# Shaping a nanobody against a uracil-DNA glycosylase-like protein

The target is a uracil-DNA glycosylase-like domain-containing protein from Actinomycetota.

Target sequence: MDRERFVRRLASVEIGTTFNFYRDGDGADVRRRRLRAYLEERAGAELLLVGEAAGYRGARVSGIPFTSERQLTGSGPAEATATIVQGTLGELGLEAVCWNVVPTHPGTASSNRRPTRAEVAAGRPFLVEIASGRRIVAVGRLAAEATGAAYLRHPSHGGAAEFRAGLLRFAAGGRL

Starting nanobody: EVQLVESGGGLVQAGGSLRLSCVASGIILSKRYLAWYRQPPGNERDWVATIIADRIRYADSVKGRFTVSRDNAKNTLYLQMNSLEPEDTATYYCWDQANNIWGQGTLVTVSS

Folding the sequences together gives this model.
């Protein structure tokens, strides 16, 4: 993968009415640099965790899927899902790249909305490229429907224990 | 009670070598996703290397010059740094992903 080209294409895309935090807003250049570095760091990862979309307390600010600004810098917004996902991967010793079906943010600076089918479709070329050579696990139902990949319970709304158990079974070579 | 303590930093001439240590308590290193990062003055932290069980990966900028190893009996992660360049000047941190815990860092200064 040409990481520089991938990030440039991502920063220039329009996906419905979603906010492209790789192009717009304070810190867009930092988020692009972070994403390039993240993709280098995880280039050898054989596992891809795919969620629905960026969250307003997570990747919208941090630029990294399933990762909060608080996790990267010690300050700024925290996101419970990001904490659980990264903590669980670390506990299980799993190397993964994380992504979203919609790589931009559907919502406002203070809220999330469900992405539209058109937005999911517009995000697919980026997902296909990042998924190349990787085993895909879909976090949540929208991601599972969009990818056809093995379903993993989203850790929100009391799902953390089921998320962990499912990820452990998947890592052991089992079916979800 | 999880702690990571880095040591071994210092001033070194370009082309020289240093070995950094990261001593852990409260966790067992052999089963963890662990990494070395570095923070150049005035910049964000950069990834250096990752160790997961027996698998080690390096950033392109350090590959061939840096080597990670682990001593399970001492619960210690090492970073051997050879052929050091001024661009390697940074504070070096070890990181435990599961707890999102960083050590205090150890400063490496490479002079020309």
């Amino acid at each position: 993968m040409d990481r520089e080209r991938f990030v440039r294409r991502l920063a220039s895309v329009e996906i419905g009415t979603t906010f492209n935090f790789y192009r717009d807003g304070d810190g867009a250049d930092v988020r692009r640099r972070r994403l390039r570095a993240y993709l280098e760091e995880r280039a050898g990862a054989e596992l891809l965790l795919v969620g629905e979309a960026a969250g307003y307390r997570g990747a919208r600010v941090s630029g990294i899927p399933f990762t909060s600004e608080r996790q990267l810098t010690g300050s700024g917004p925290a996101e419970a899902t990001a904490t659980i996902v990264q903590g669980t991967l670390g506990e299980l010793g799993l190397e993964a790249v994380c992504w979203n079906v919609v790589p931009t943010h559907p919502g406002t600076a203070s809220s999330n909305r469900r992405p539209t089918r058109a937005e999911v479709a517009a995000g697919r070329p980026f997902l296909v490229e990042i998924a190349s050579g990787r085993r895909i696990v879909a976090v949540g139902r929208l991601a599972a429907e969009a990818t056809g990949a093995a379903y993993l319970r989203h850790p929100s709304h009391g799902g953390a224990a089921e998320f962990r158990a499912g990820l452990l079974r998947f890592a052991a070579g089992g079916r979800l | 009670e999880v702690q990571l303590v880095e040591s071994g930093g210092g001033l070194v001439q370009a082309g020289g070598s240093l070995r950094l240590s990261c001593v852990a308590s409260g966790i067992i290193l052999s089963k963890r996703y662990l990494a070395w990062y570095r923070q150049p003055p005035g910049n964000e932290r950069d990834w250096v290397a990752t160790i997961i069980a027996d698998r080690i990966r390096y950033a392109d900028s350090v590959k061939g010059r840096f080597t990670v190893s682990r001593d399970n009996a001492k619960n210690t992660l090492y970073l051997q740094m050879n052929s050091l360049e001024p661009e390697d000047t940074a504070t070096y941190y070890c990181w435990d992903q599961a707890n999102n815990i960083w050590g205090q860092g150890t400063l490496v200064t490479v002079s020309s």

The target's site joins a helical stretch at Glu40 to Arg42, a loop carrying Gly44 and Glu46, and a helix from Gln86 to Leu92 that leads through Gly93 to Glu95 on a strand. All structures and outcomes here are computed predictions, unverified by experiment.

Every change is made in the nanobody, whose residues are numbered sequentially. Each variant is compared with the baseline, the best design so far.

## The binding loops and the acidic patch

Problem: What follows from Tyr33→Val in CDR1, Ile52→Arg and Arg55→Pro in CDR2, and Gln97→Asn in CDR3?

Solution: The variant is far inferior by the score and has no reliable pose. Originally, Tyr33, Arg55 and Gln97 hydrogen-bond to target Arg42, Gly44 and Gln86 respectively, while Ile52 rests on target Gly93 and Glu95. Shorter side chains may fall short of those partners, but no single change can be blamed.

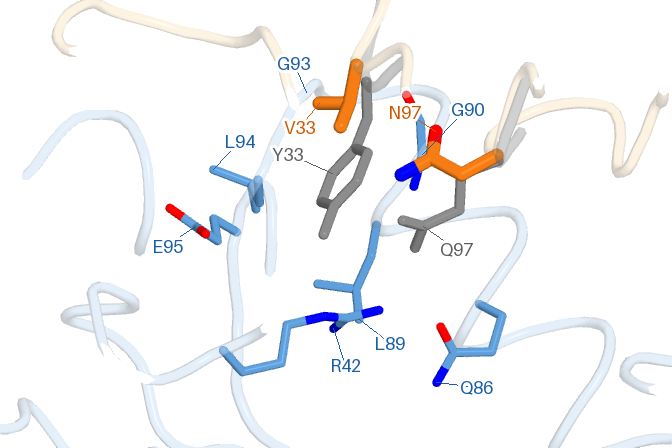
Gln97→Asn and Tyr33→Val on the baseline pose near target Arg42 and Gln86, with old side chains gray, new ones orange and target residues blue. The close-ups each come from a single predicted structure, whose polar contacts are dashed; the text follows the consensus of the predictions, so the two can differ.

Problem: How do Arg32→Gln, Tyr33→Trp, Arg57→Phe and Asn100→Thr fare?

Solution: They are far inferior by the score, leaving the placement uncertain. Arg32 and Asn100 only graze the target. The likelier costs are Tyr33's hydroxyl and the salt bridge from Arg57, in CDR2, to target Glu95.

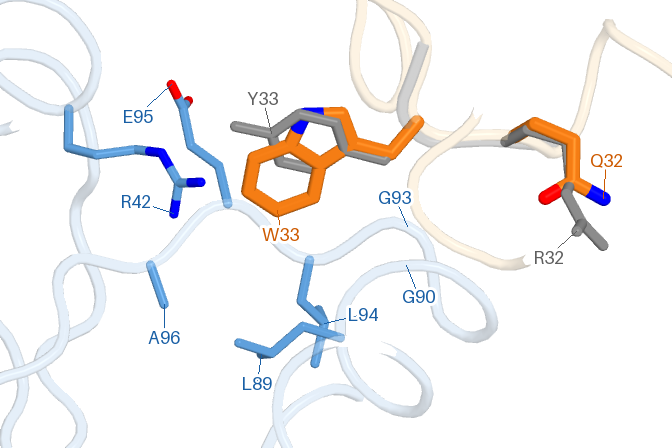
Tyr33→Trp and Arg32→Gln on the baseline pose near target Arg42, Gly90 and Glu95.

Problem: What about Arg57→Ile alone?

Solution: This too is far inferior by the score, with no dependable pose. Besides pairing with target Glu95, Arg57 lies against target Gly44 and hydrogen-bonds to the backbone of target Glu41. Isoleucine offers neither charge nor a side-chain donor, which probably matters on this acidic surface.

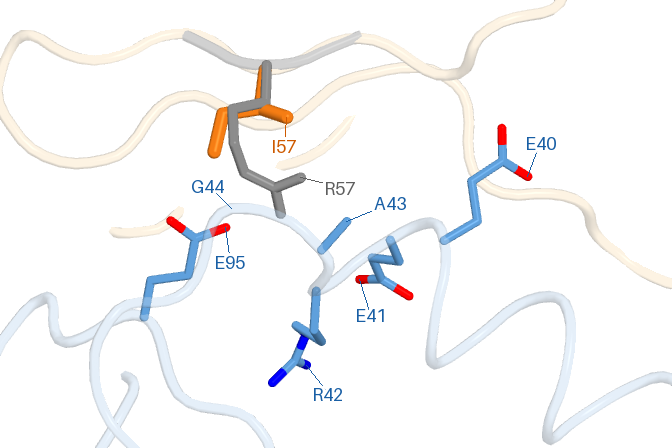
Arg57→Ile on the baseline pose near target Glu41, Gly44 and Glu95.

Problem: Where do Tyr33→Arg, Ile52→Gly, Arg55→Lys and Asn100→Ile lead?

Solution: By the score, the variant is inferior. Arg33 forms a salt bridge with target Glu41 but sits near the like charge of target Arg42, tyrosine's former partner. Gly52 gives up most of isoleucine's packing, Lys55 pairs with target Glu46 instead of Glu95, and Ile100 settles against target Gln71. Repulsion and lost contacts may outweigh the gains.

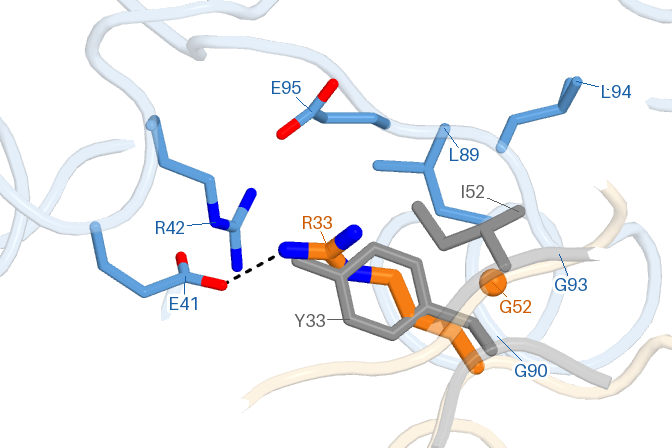
Tyr33→Arg and Ile52→Gly near target Glu41, Arg42, Gly93 and Glu95.

Problem: What happens with Tyr33→Glu, Arg55→Ala, Ala98→Trp and Asn100→Asp?

Solution: The result is far inferior by the score, and no trustworthy pose emerges. Adding two acids and removing Arg55's salt bridge plausibly clashes with a glutamate-rich site. Tryptophan may also crowd the spot where Ala98, in CDR3, meets target Gly90 and Glu91.

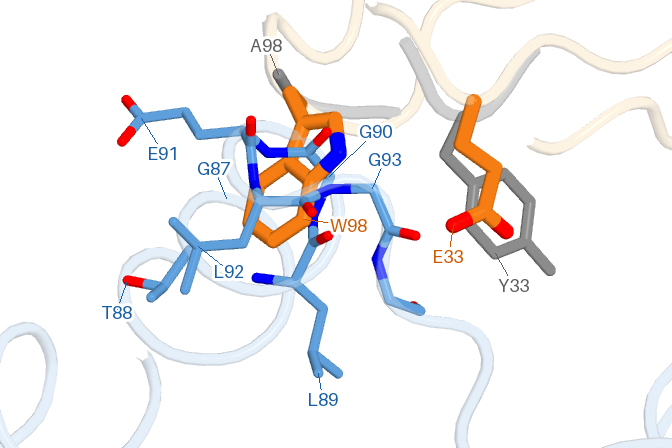
Ala98→Trp and Tyr33→Glu on the baseline pose near target Gly90, Glu91 and Leu94.

Problem: How does the design respond to Lys31→Tyr, Arg55→Asn, Arg57→Met and Ala59→His?

Solution: It is far inferior by the score, without a settled pose. Lys31 and Ala59 only brush the target, so the likelier cause is removing both arginines that pair with target Glu95.

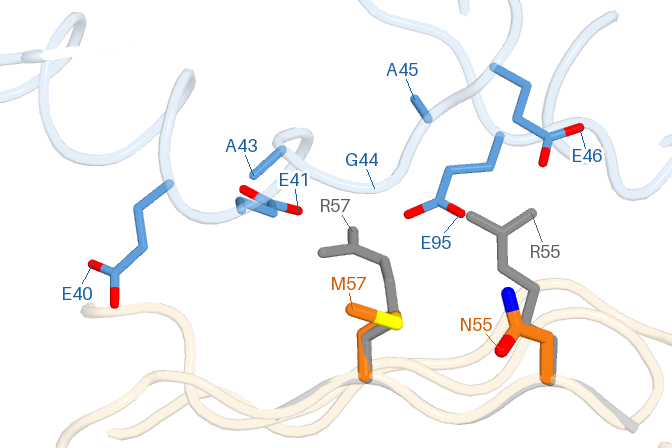
Arg57→Met and Arg55→Asn on the baseline pose near target Glu41, Gly44 and Glu95.

## The helix around target Gly90 and the loop beyond

Problem: What does Ala98→Val do by itself?

Solution: The score marks it as far inferior, and its placement is unreliable. Ala98 nestles against target Gly90 and Glu91. Glycine lets a partner approach the helix backbone closely, and valine's two extra methyl groups probably do not fit.

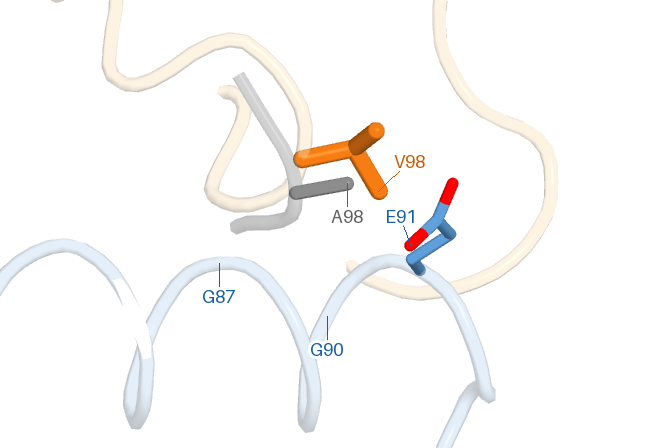
Ala98→Val near target Gly87, Gly90 and Glu91.

Problem: What comes of Ala53→Arg and Ile56→Thr in CDR2?

Solution: The pair is superior by the score and becomes the baseline. Neither original residue has a steady target contact, nor does Thr56, but Arg53 hydrogen-bonds to the backbone of target Leu92. Carbonyls at a helix end are natural partners for arginine, though this change is not tested alone. Elsewhere, Gln97 gains a bond to target Arg42, and Arg57 loses its bond to target Glu41.

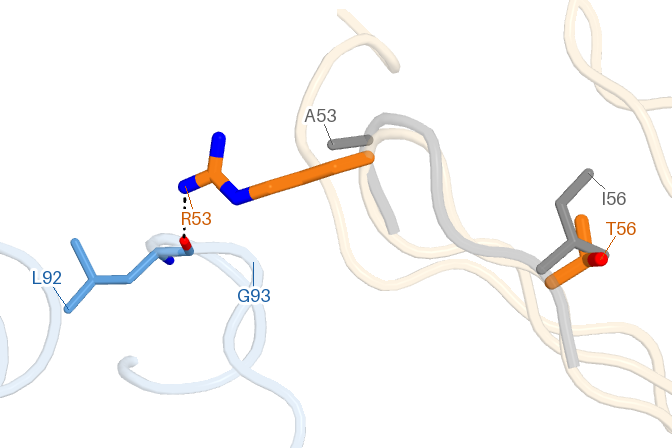
Ala53→Arg and Ile56→Thr near target Leu92 and Gly93.

Problem: Building on that, how do Lys31→Arg and Arg53→Ile perform?

Solution: Together they are far inferior by the score, with no convincing pose. Isoleucine cannot make Arg53's bond to target Leu92. Yet the starting alanine holds a pose without it, so isoleucine's branching, or the bulkier Arg31 near target Gly93, may contribute.

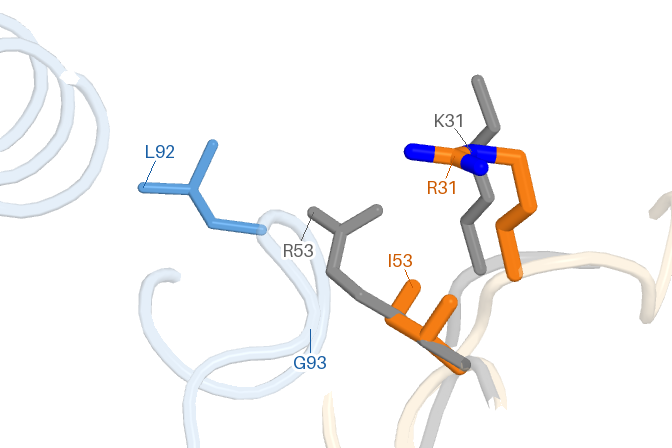
Arg53→Ile and Lys31→Arg on the baseline pose near target Leu92 and Gly93.

## CDR2 and the strand at target Glu95

Problem: What is the effect of Arg57→Leu with Asn100→Asp?

Solution: This variant is far inferior by the score and lacks a credible pose. Leucine cannot keep the salt bridge to target Glu95, and aspartate puts a charge where Asn100 now rests on target Gln71.

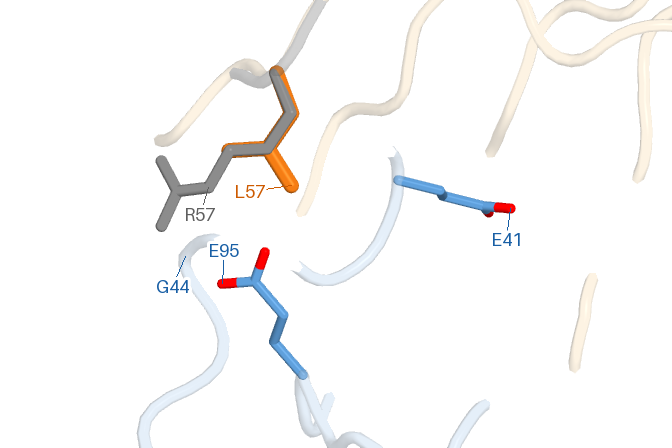
Arg57→Leu on the baseline pose near target Glu41, Gly44 and Glu95.

Problem: And if Arg57→Leu comes with Thr50→Arg?

Solution: The combination is far inferior by the score, again with an uncertain pose. Thr50 lies just within reach of target Glu41, but an arginine there evidently does not replace the one facing target Glu95. Position seems to matter as well as net charge.

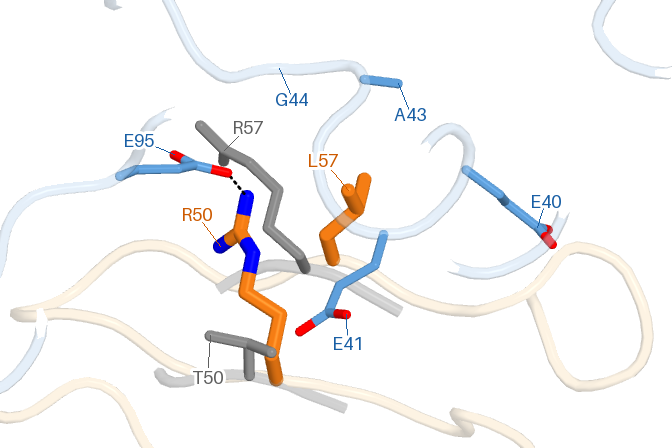
Arg57→Leu and Thr50→Arg near target Glu40, Glu41 and Glu95.

Problem: How does Ile52→Ser fare alone?

Solution: Far superior by the score, it becomes the baseline. Isoleucine contacts target Gly93 and Glu95, whereas serine keeps only the latter. Lys31 gains a backbone-to-backbone hydrogen bond with target Gly93, and Tyr33 gains packing against that glycine, although framework Trp47 and Asp60 lose contacts with target Glu40. The smaller side chain probably lets CDR1 draw closer.

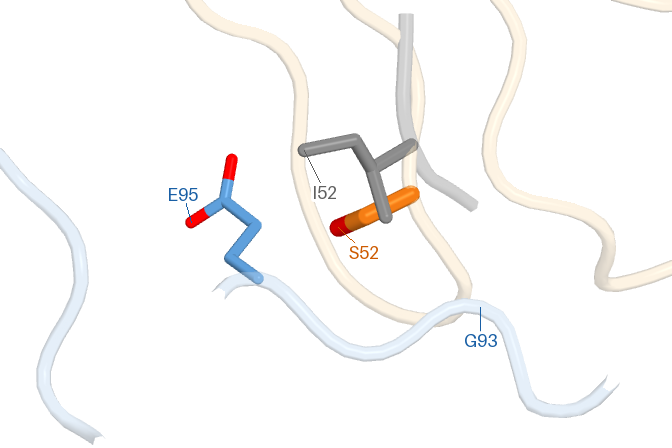
Ile52→Ser near target Gly93 and Glu95.

## In and around CDR1 and CDR3

Problem: What results from Arg32→Gln, Arg53→Trp, Gln97→Tyr and Ala98→His?

Solution: The variant is far inferior by the score and docks differently. Gln32 has no steady contact, and Trp53 leaves target Leu92 and Gly93 for the stretch from Gln71 to Gly74. Tyr97 and His98 abandon the helix around target Gly90 and bond to target Arg33 through their backbones. The rings may be too bulky for the original fit.

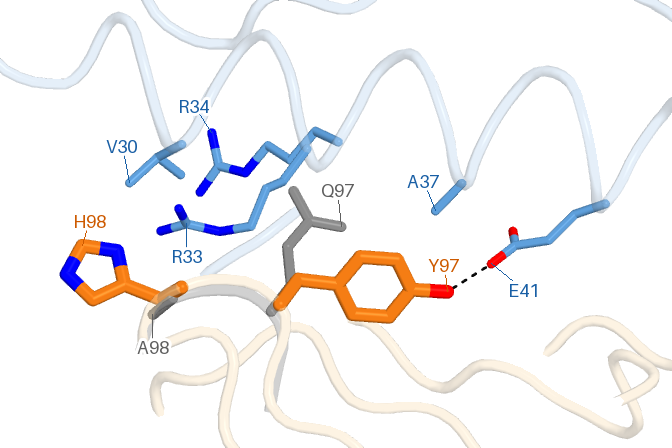
Gln97→Tyr and Ala98→His near target Arg33, Ala37 and Glu41, with the old binder laid onto the new pose.

Problem: What about Leu29→Ile and Leu34→Met in CDR1, with Trp95→Tyr and Asn99→Lys in CDR3?

Solution: This set is superior by the score and is carried forward. None of these positions touches the target steadily, before or after, and Tyr33 loses its packing on target Leu94. The contacts do not explain the gain.

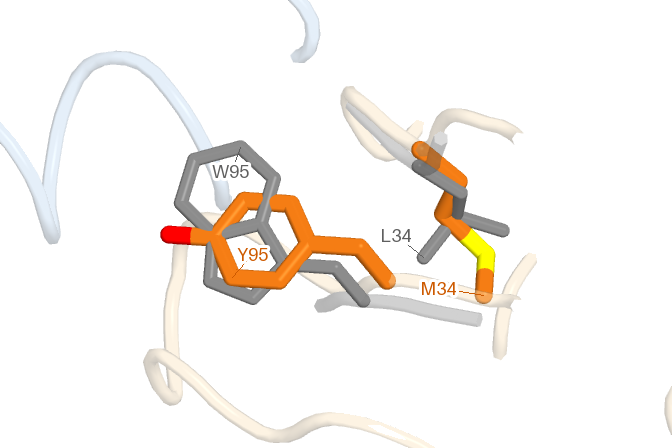
Trp95→Tyr and Leu34→Met, with no target residue close enough to draw.

Problem: What does Lys31→Ser do?

Solution: The two designs are about level by the score, so the baseline stays. Ser31 lacks the backbone bond to target Gly93, while Tyr33 gains a hydrogen bond to target Glu41. These may offset each other.

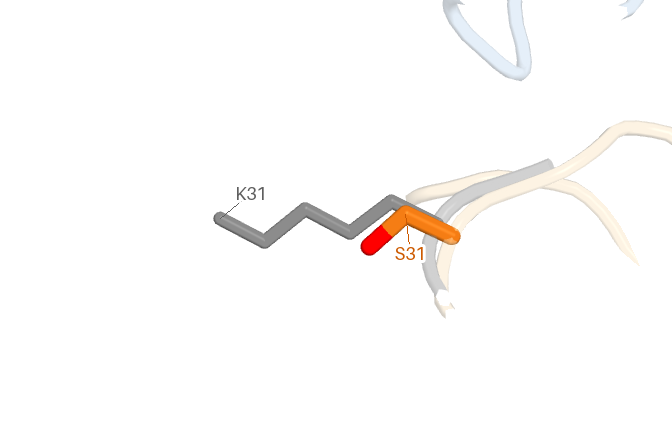
Lys31→Ser, with no target residue close enough to draw.

## The whole interface

The best design carries Leu29→Ile, Leu34→Met, Ile52→Ser, Ala53→Arg, Ile56→Thr, Trp95→Tyr and Asn99→Lys. It is far superior to the start by the score, with a confidently predicted interface.

Final nanobody: EVQLVESGGGLVQAGGSLRLSCVASGIIISKRYMAWYRQPPGNERDWVATISRDRTRYADSVKGRFTVSRDNAKNTLYLQMNSLEPEDTATYYCYDQAKNIWGQGTLVTVSS

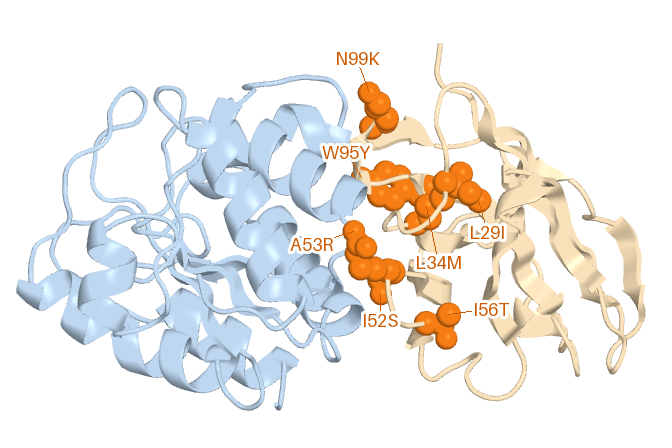
The final complex, with the target pale blue, the binder pale orange and side chains that differ from the start as orange spheres.

The predictions favor arginines in CDR2: Arg57 against target Glu95, Arg55 at target Gly44 and Glu46, and Arg53 at the backbone of target Leu92. They also favor the nanobody's Tyr33 and Gln97 bonding to target Arg42, with Gln97 reaching target Gln86, while framework Tyr37 and Trp47 cover target Glu41. Where the binder meets target Gly90 and Gly93, small side chains are preferred, namely Ala98 and Ser52.

Single changes argue most clearly against a hydrophobic replacement for Arg57, a larger residue at 98 and a return to isoleucine at 52. Less directly, the predictions discourage replacing Tyr33 or adding acids opposite this glutamate-rich site.